# Designing a nanobody against a Natronoarchaeum DUF7344 protein

The target was a DUF7344 domain-containing protein from Natronoarchaeum, possibly just one domain of it.

Target sequence: MTQLSTDGLDLSPDQVYDVLGHPYRRHTLCVLHSRPGSVDLTELATAVSARCDEQTPVEVDDTERHTVLVELHHNHVPRLRSVGLVAYNPAESGAVELVGDIEPLLPTLRSEDDDLQQYRLD

Starting nanobody (numbered sequentially, like the target): EVQLVESGGGLVQTGGSLRLSCTASGSISSFDAMGWYRQVPGTQYELVAGIISSGSTNYEDSVKGRFTISRDNAKNTLYLQMNSLKPEDTGMYYCAGISPTSFELSWGQGTQVTVSS

Co-folded model of the target and the binder:
């Protein structure tokens, strides 16, 4: 059983497990890392939805996007902000930007992007 | 297009209380999620308190136990009850909402809260 690495993070092991414990938070970090600058919440919701269902962003239906948008707004972005990984960008209403160093988490996040049956269980 | 209007801000002493109100030009029951955001001077925006249509609430850690978000559909008003206020709560407070049809946050103009020592 491979343990999660916390080397080089300003997060406690408990915070790392909390961050990685939900697919929406994992996908959010991946999306933000892959894009320069900030990503508004609606665009983030579309990208996270697409990754969860292995769809292209164009294939994501409005109901699924809305559900994810509500959960990102209410739960997941606030959790990521509380541990210093993301920030809201006031120049774009509701926009989210990666501000923490997630390089130590990338190997785990990337392995969860592969054919990921064990990653989809909470 | 639904407009949100905040009120109830003001100057209050440390330890005091304020109740913020947010009304909508349409019905607030049309929002699946609503919340109060703030910008404290020298910081970025943060979600202070949120509430969704199921009644589930969420709070920023620094306000838990002191602030209460509630929604009164009959009065068409979202509230933020703020107790035990501290100088670090000083900031501009914004009401926000997400509806199934807009897919974006709707924002009000904000109401200023100033907590003096």
């Amino acid at each position: 059983m491979t343990q999660l690495s916390t080397d080089g993070l300003d997060l406690s092991p408990d915070q790392v497990y909390d961050v990685l414990g939900h697919p929406y938070r994992r996908h959010t970090l991946c999306v933000l890392h892959s894009r320069p600058g900030s990503v508004d919440l609606t665009e983030l919701a579309t990208a996270v939805s697409a990754r969860c269902d292995e769809q292209t962003p164009v294939e994501v239906d409005d109901t699924e996007r809305h559900t994810v948008l509500v959960e990102l707004h209410h739960n997941h972005v606030p959790r990521l902000r509380s541990v210093g990984l993301v920030a809201y960008n006031p120049a774009e209403s509701g926009a989210v930007e990666l501000v923490g160093d997630i390089e130590p988490l990338l190997p785990t996040l990337r392995s969860e992007d592969d054919d990921l049956q064990q990653y989809r269980l909470d | 297009e639904v407009q949100l209007v905040e009120s109830g801000g003001g100057l209050v002493q440390t330890g005091g209380s304020l109740r913020l109100s947010c009304t909508a030009s349409g019905s607030i029951s049309s929002f699946d999620a609503m919340g109060w955001y703030r910008q404290v001077p020298g910081t970025q925006y943060e979600l202070v308190a949120g509430i969704i249509s199921s009644g589930s609430t969420n709070y920023e850690d620094s306000v838990k136990g002191r602030f209460t978000i509630s929604r009164d559909n009959a009065k068409n008003t979202l509230y933020l009850q703020m107790n035990s206020l501290k100088p670090e709560d000083t900031g501009m407070y914004y009401c926000a909402g997400i509806s199934p049809t807009s897919f974006e946050l709707s924002w009000g103009q904000g109401t200023q809260v100033t907590v003096s020592s």

All structures and binding outcomes here came from prediction, not from measurement.

## Trial 1: A33Y and I52K

With A33Y and I52K, the binder was predicted to fall far short of the starting design, which remained the incumbent. Its Ala33 in CDR1 had rested against the target's Val70, and its Ile52 in CDR2 against the target's His74. The variant could not be placed reliably, so the roles of the added bulk and charge were unclear.

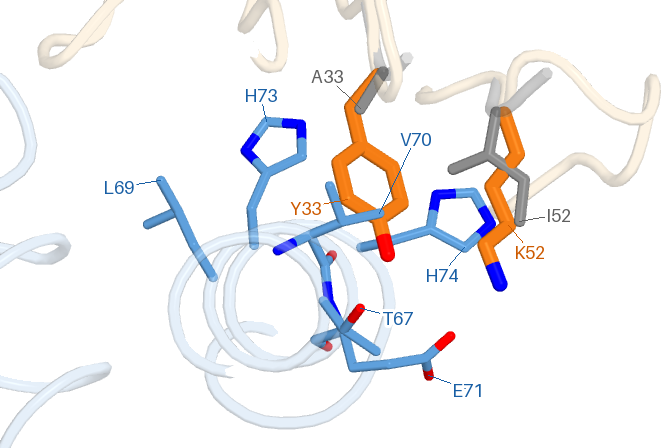
A33Y and I52K laid onto the earlier pose near target Val70, Glu71, His73 and His74, with old side chains gray, new ones orange and target residues blue. Each close-up shows one of several predicted models, with close polar atoms joined by dashes; the text follows the consensus of the predictions, so the two can differ.

## Trial 2: S56D

Introducing S56D raised predicted affinity greatly, making this variant the incumbent. In CDR2, Ser56 had only grazed the target's His74, whereas Asp56 hydrogen-bonded to it. A carboxylate reaches farther than a serine hydroxyl and readily accepts a bond from a histidine ring, which probably explained the gain. The binder's Trp107 also picked up the target's Pro90.

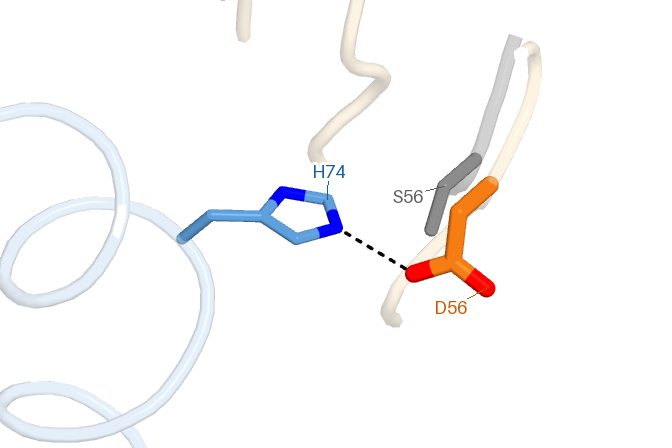
S56D beside target His74.

## Trial 3: N58T

The N58T variant was predicted to bind less well and was dropped. Asn58 in CDR2 had both packed against the target's His74 and hydrogen-bonded to its backbone. Thr58 kept only the packing, suggesting that this shorter, branched side chain was less well placed to make the bond.

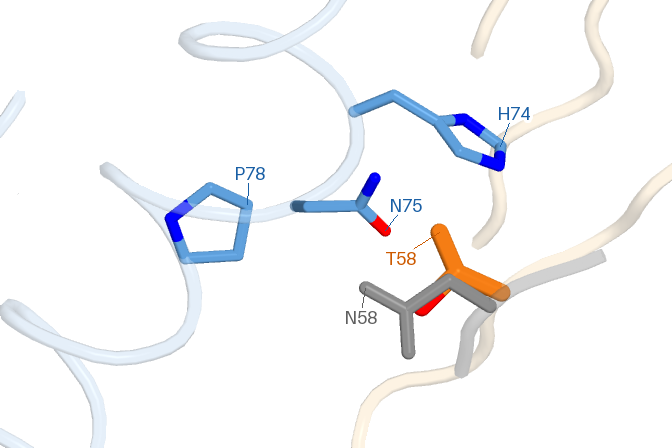
N58T near target His74, Asn75 and Pro78.

## Trial 4: N58W and S99N

Once N58W and S99N were introduced, the modelled interaction weakened sharply, and the incumbent stayed. No dependable complex emerged. Tryptophan removed the amide that had bonded to the target's His74 backbone, while Ser99 in CDR3 had used its own backbone to bond to the target's His66. Either swap could have been responsible.

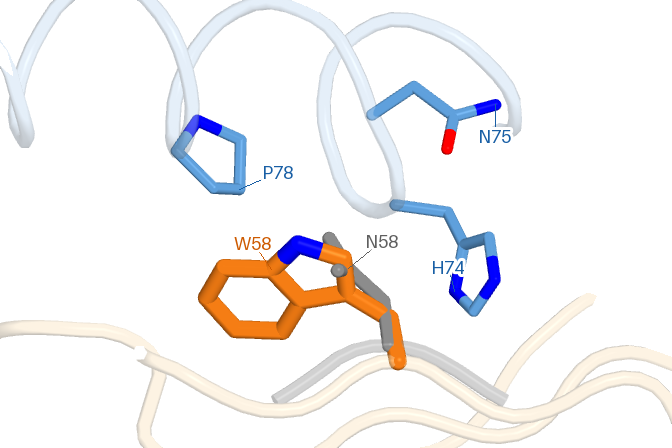
N58W laid onto the earlier pose near target His74, Asn75 and Pro78.

## Trial 5: A33Y and N58T

According to the prediction, A33Y with N58T made the binder much worse at holding the target, and both were discarded. Tyr33 traded alanine's contact with the target's Val70 for packing against His73 and His74. This time Thr58 did bond to the target's His74, backbone included.

Farther away, the binder's framework residues Tyr37, Gln44 and Tyr45 lost the target's Tyr88, Ala87 and Pro90, respectively. Those losses may have outweighed the local gains.

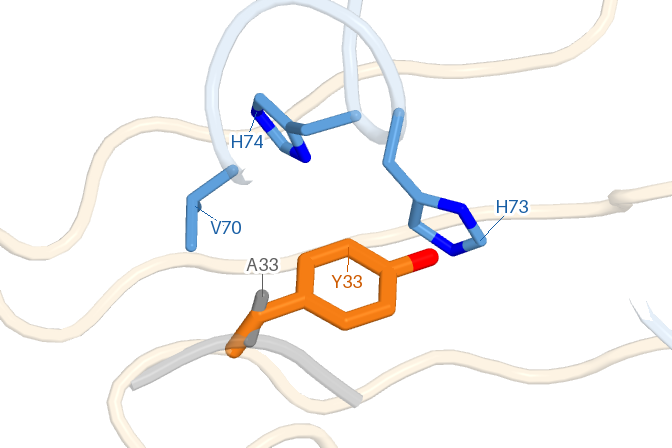
A33Y near target Val70, His73 and His74.

## Trial 6: A33Y and I52K with Asp56 present

Retried on the incumbent, A33Y and I52K were again predicted to underperform badly and were set aside. The binder's Ala33 and Ile52 had lain against the target's Val70 and His74, but their replacements yielded no trustworthy arrangement. Asp56 did not rescue the pair.

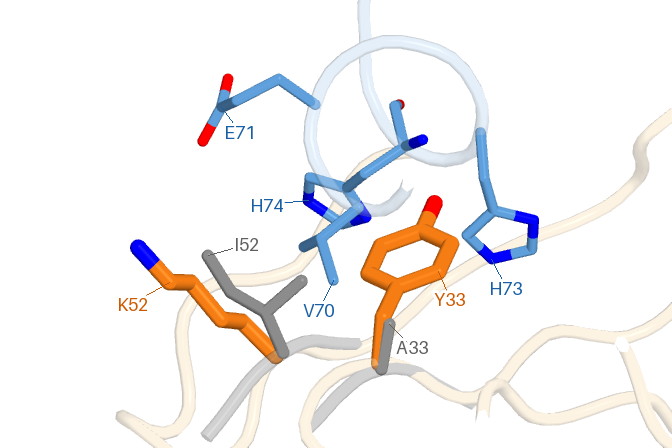
A33Y and I52K laid onto the earlier pose near target Val70, Glu71, His73 and His74.

## Trial 7: N58T and L105W

Introducing N58T with L105W lowered predicted affinity steeply, leaving the incumbent in place. Leu105 in CDR3 had sat at the fringe of the target's Leu41, His73 and Tyr88, and the variant's position on the target was uncertain. Since N58T had been unfavorable alone, the loss could not be pinned on the tryptophan.

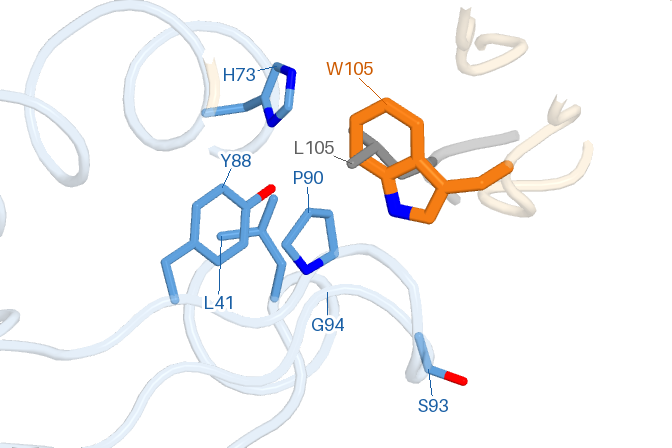
L105W near target Leu41, His73, Tyr88 and Pro90.

## Trial 8: S29L, A33Y, S54D and L105W

The variant with S29L, A33Y, S54D and L105W was predicted to bind better and became the incumbent. Tyr33 kept contact with the target's Val70, extended to His73 and His74, and hydrogen-bonded to His74. Trp105 packed against the target's His73, which leucine had only brushed. Broad aromatic rings suit histidine surfaces, so these swaps plausibly helped, though neither was isolated.

Positions 29 in CDR1 and 54 in CDR2 had no persistent target contact before or after. Elsewhere, the binder's Ile52 gained the target's Val70 and its Ile98 gained His66, while framework contacts shifted. Given the earlier results, the value of Tyr33 apparently depended on the accompanying swaps.

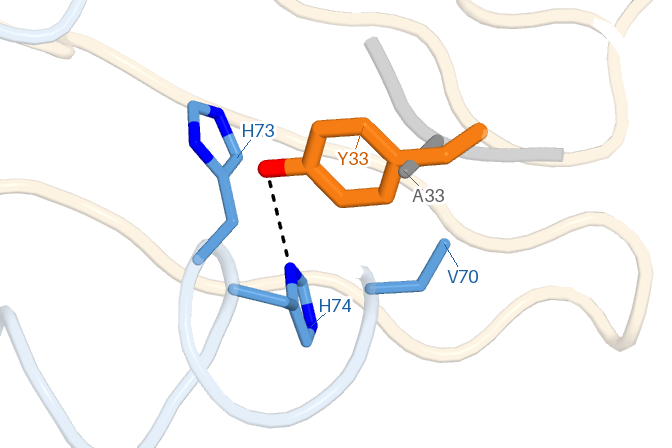
A33Y beside target Val70, His73 and His74.

## Trial 9: D32Y, G50A, P100D and F103L

Once D32Y, G50A, P100D and F103L were introduced, the computed interaction became far weaker, and none was kept. The binder's Asp32 in CDR1 and its Pro100 and Phe103 in CDR3 had all met the target's His66, with Phe103 also covering Asp62 and Thr63. Gly50 in CDR2 had lain just beside the target's His74. No clear binding mode remained, perhaps because so much changed around His66 at once.

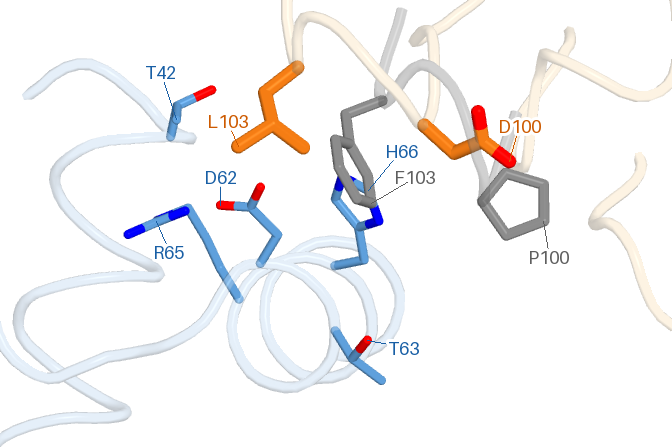
F103L and P100D near target Asp62, Thr63, Arg65 and His66.

## Trial 10: G50P and T57S

According to the prediction, G50P with T57S left the binder far less able to hold the target, so the incumbent stood. Both CDR2 positions had made only glancing contact with the target's His74, which did not explain why no reliable complex formed. Replacing flexible glycine with rigid proline may have distorted the binder's backbone.

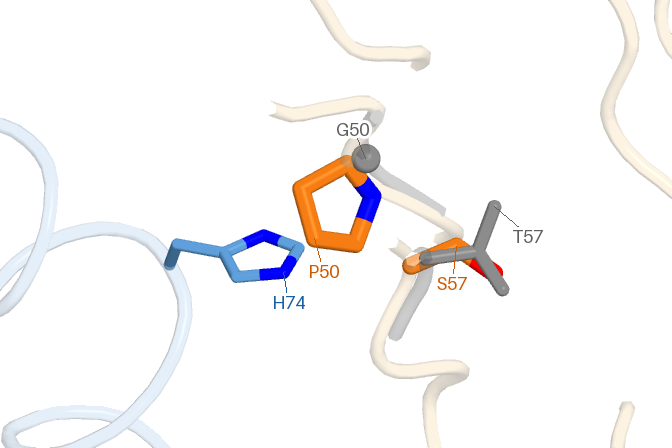
G50P and T57S laid onto the earlier pose near target His74.

## Trial 11: Y33R and P100R

With Y33R and P100R, the binder was predicted to trail the incumbent by a wide margin and was rejected. The swaps removed the ring lying across the target's Val70, His73 and His74 and the proline resting on its His66. Long, charged arginines may have been poor substitutes for such packing, but the model offered no credible placement to confirm this.

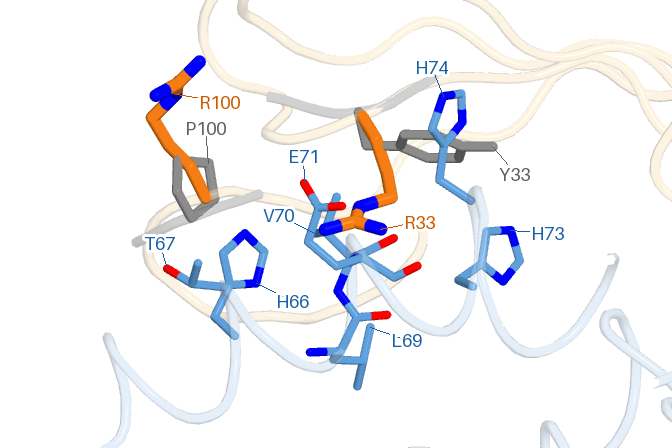
Y33R and P100R laid onto the earlier pose near target His66, Val70, His73 and His74.

## Trial 12: D32R

Introducing D32R cut predicted affinity drastically, and Asp32 was retained. That aspartate had packed against the target's His66 and hydrogen-bonded to it, whereas the arginine variant found no convincing fit. This lone swap suggested that a long, positive side chain was a poor partner for that histidine.

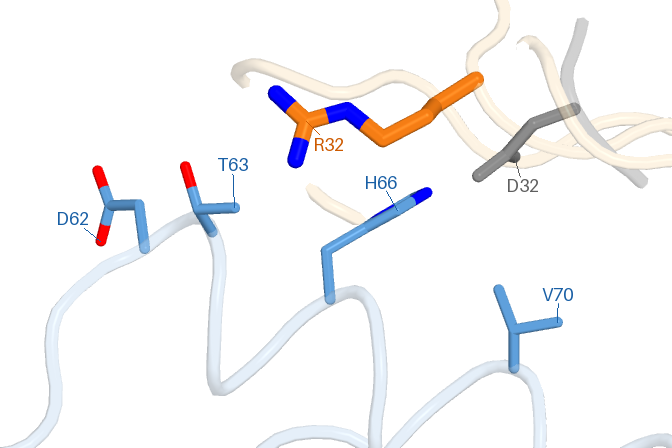
D32R near target Asp62, Thr63, His66 and Val70.

## Trial 13: D32S and N58Y

The variant with D32S and N58Y was predicted to bind much worse and was dropped. Ser32 preserved both the hydrogen bond and the packing with the target's His66. Tyr58 still lay against the target's His74 but lost the backbone bond.

The binder's Ile52 and Asp56 also lost their contacts with that histidine, and its Glu60 lost a salt bridge to the target's Arg81. New packing by the binder's Phe103 and Trp107 evidently did not compensate. The pattern hinted that a bulky residue 58 unsettled CDR2, though the swaps were not separated.

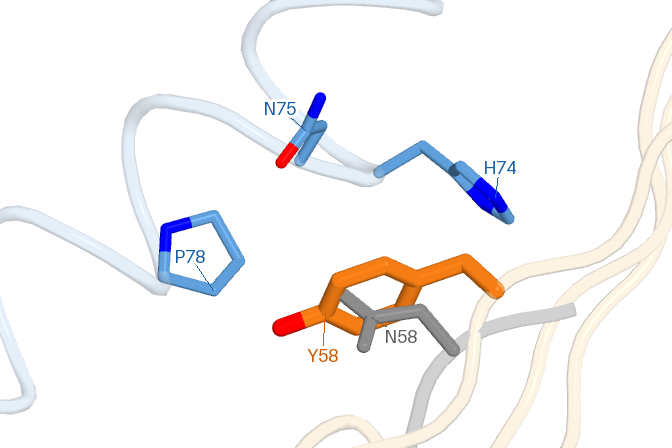
N58Y near target His74, Asn75 and Pro78.

## Trial 14: Y33D, N58F, S99T and F103R

Once Y33D, N58F, S99T and F103R were introduced, the predicted interaction weakened severely, and the incumbent remained. The binder gave up the Tyr33 ring and Asn58 amide at the target's His74, along with the Phe103 ring at its His66. Ser99 had by now only skimmed His66. With the complex unresolved, no single cause could be identified.

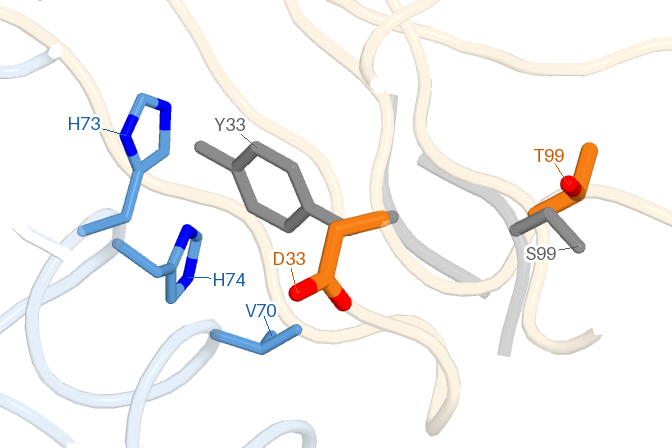
Y33D and S99T laid onto the earlier pose near target Val70, His73 and His74.

## Trial 15: D32N, N58L, S99T and P100H

According to the prediction, D32N, N58L, S99T and P100H together greatly loosened the binder's hold, and all were discarded. The swaps at 32, 99 and 100 altered the surroundings of the target's His66, while leucine's side chain could not replace the bond from Asn58 to the target's His74. Disturbing both sites may explain why the docking was uncertain.

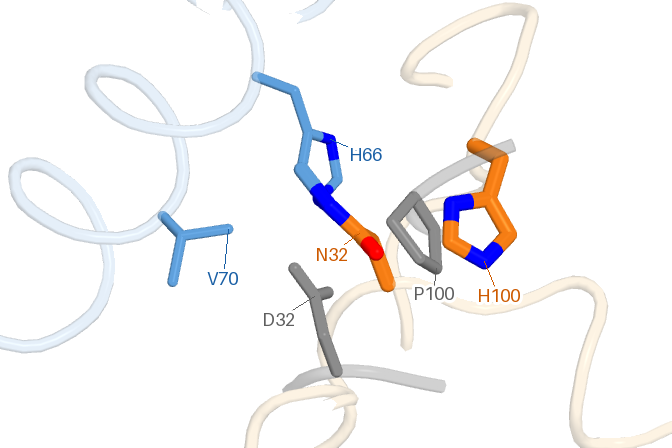
D32N and P100H near target His66 and Val70.

## Trial 16: I52K and E104K

With I52K and E104K, the binder was predicted to outperform the incumbent and replaced it. Lys52 gave up isoleucine's contact with the target's Val70 but still packed against His74 and formed a salt bridge with Glu71. Lysine can offer both a hydrocarbon stem and a charged tip.

Position 104 in CDR3 had no lasting target contact with either residue, so the bridge was the likelier explanation, although an effect of overall charge remained possible. The contacts did not reveal why Lys52 with Tyr33 had fared so poorly in earlier backgrounds.

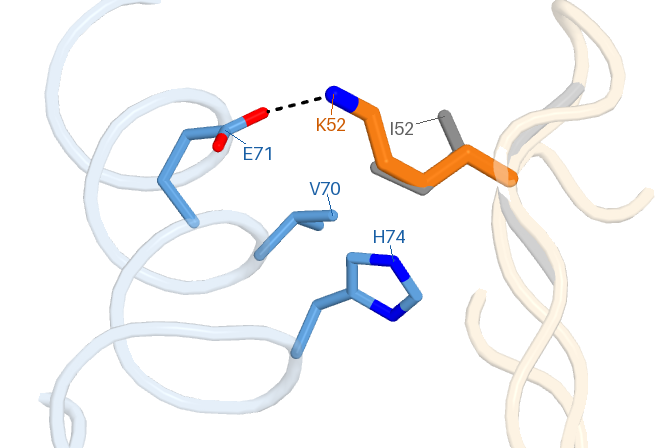
I52K near target Val70, Glu71 and His74.

## The final design

The best design carried S29L, A33Y, I52K, S54D, S56D, E104K and L105W. It had a confidently modelled interface and was predicted to bind far better than the start.

Final sequence: EVQLVESGGGLVQTGGSLRLSCTASGSILSFDYMGWYRQVPGTQYELVAGIKSDGDTNYEDSVKGRFTISRDNAKNTLYLQMNSLKPEDTGMYYCAGISPTSFKWSWGQGTQVTVSS

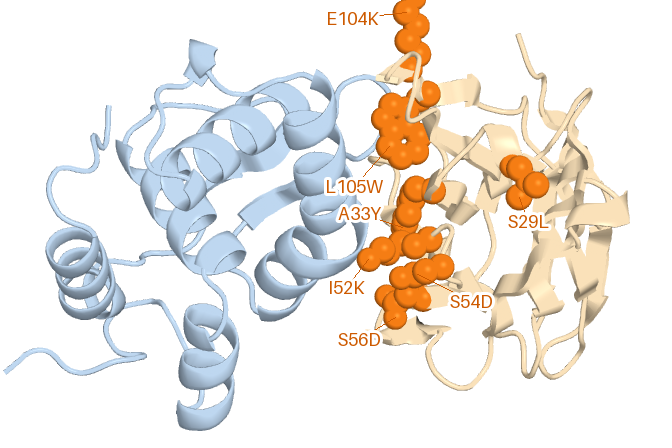
The final complex, with the target pale blue, the binder pale orange and side chains that differ from the start as orange spheres.

## What this target wants from a binder

The predictions favored a binder built around the target's helical histidines. At His74, they favored short hydrogen-bonding side chains, Asp56 and Asn58, both supported by single swaps. The target's His73 was met by aromatic Tyr33, Tyr37 and Trp105, and its His66 by polar Asp32 with packing from Ile98, Pro100 and Phe103.

Complementary charges paired the binder's Lys52 with the target's Glu71, and its Glu60 with Arg81. Framework residues Gln44, Tyr45 and Trp107 covered the target's Asn89 to Ala91. Support for Tyr33, Lys52 and Trp105 came only from combinations and depended on context.

The predictions disfavored arginine at binder position 32 and threonine at 58. Bulky or hydrophobic residues at 58, and any replacement of Gly50, Pro100 or Phe103, also looked risky, although these were tried only alongside other swaps.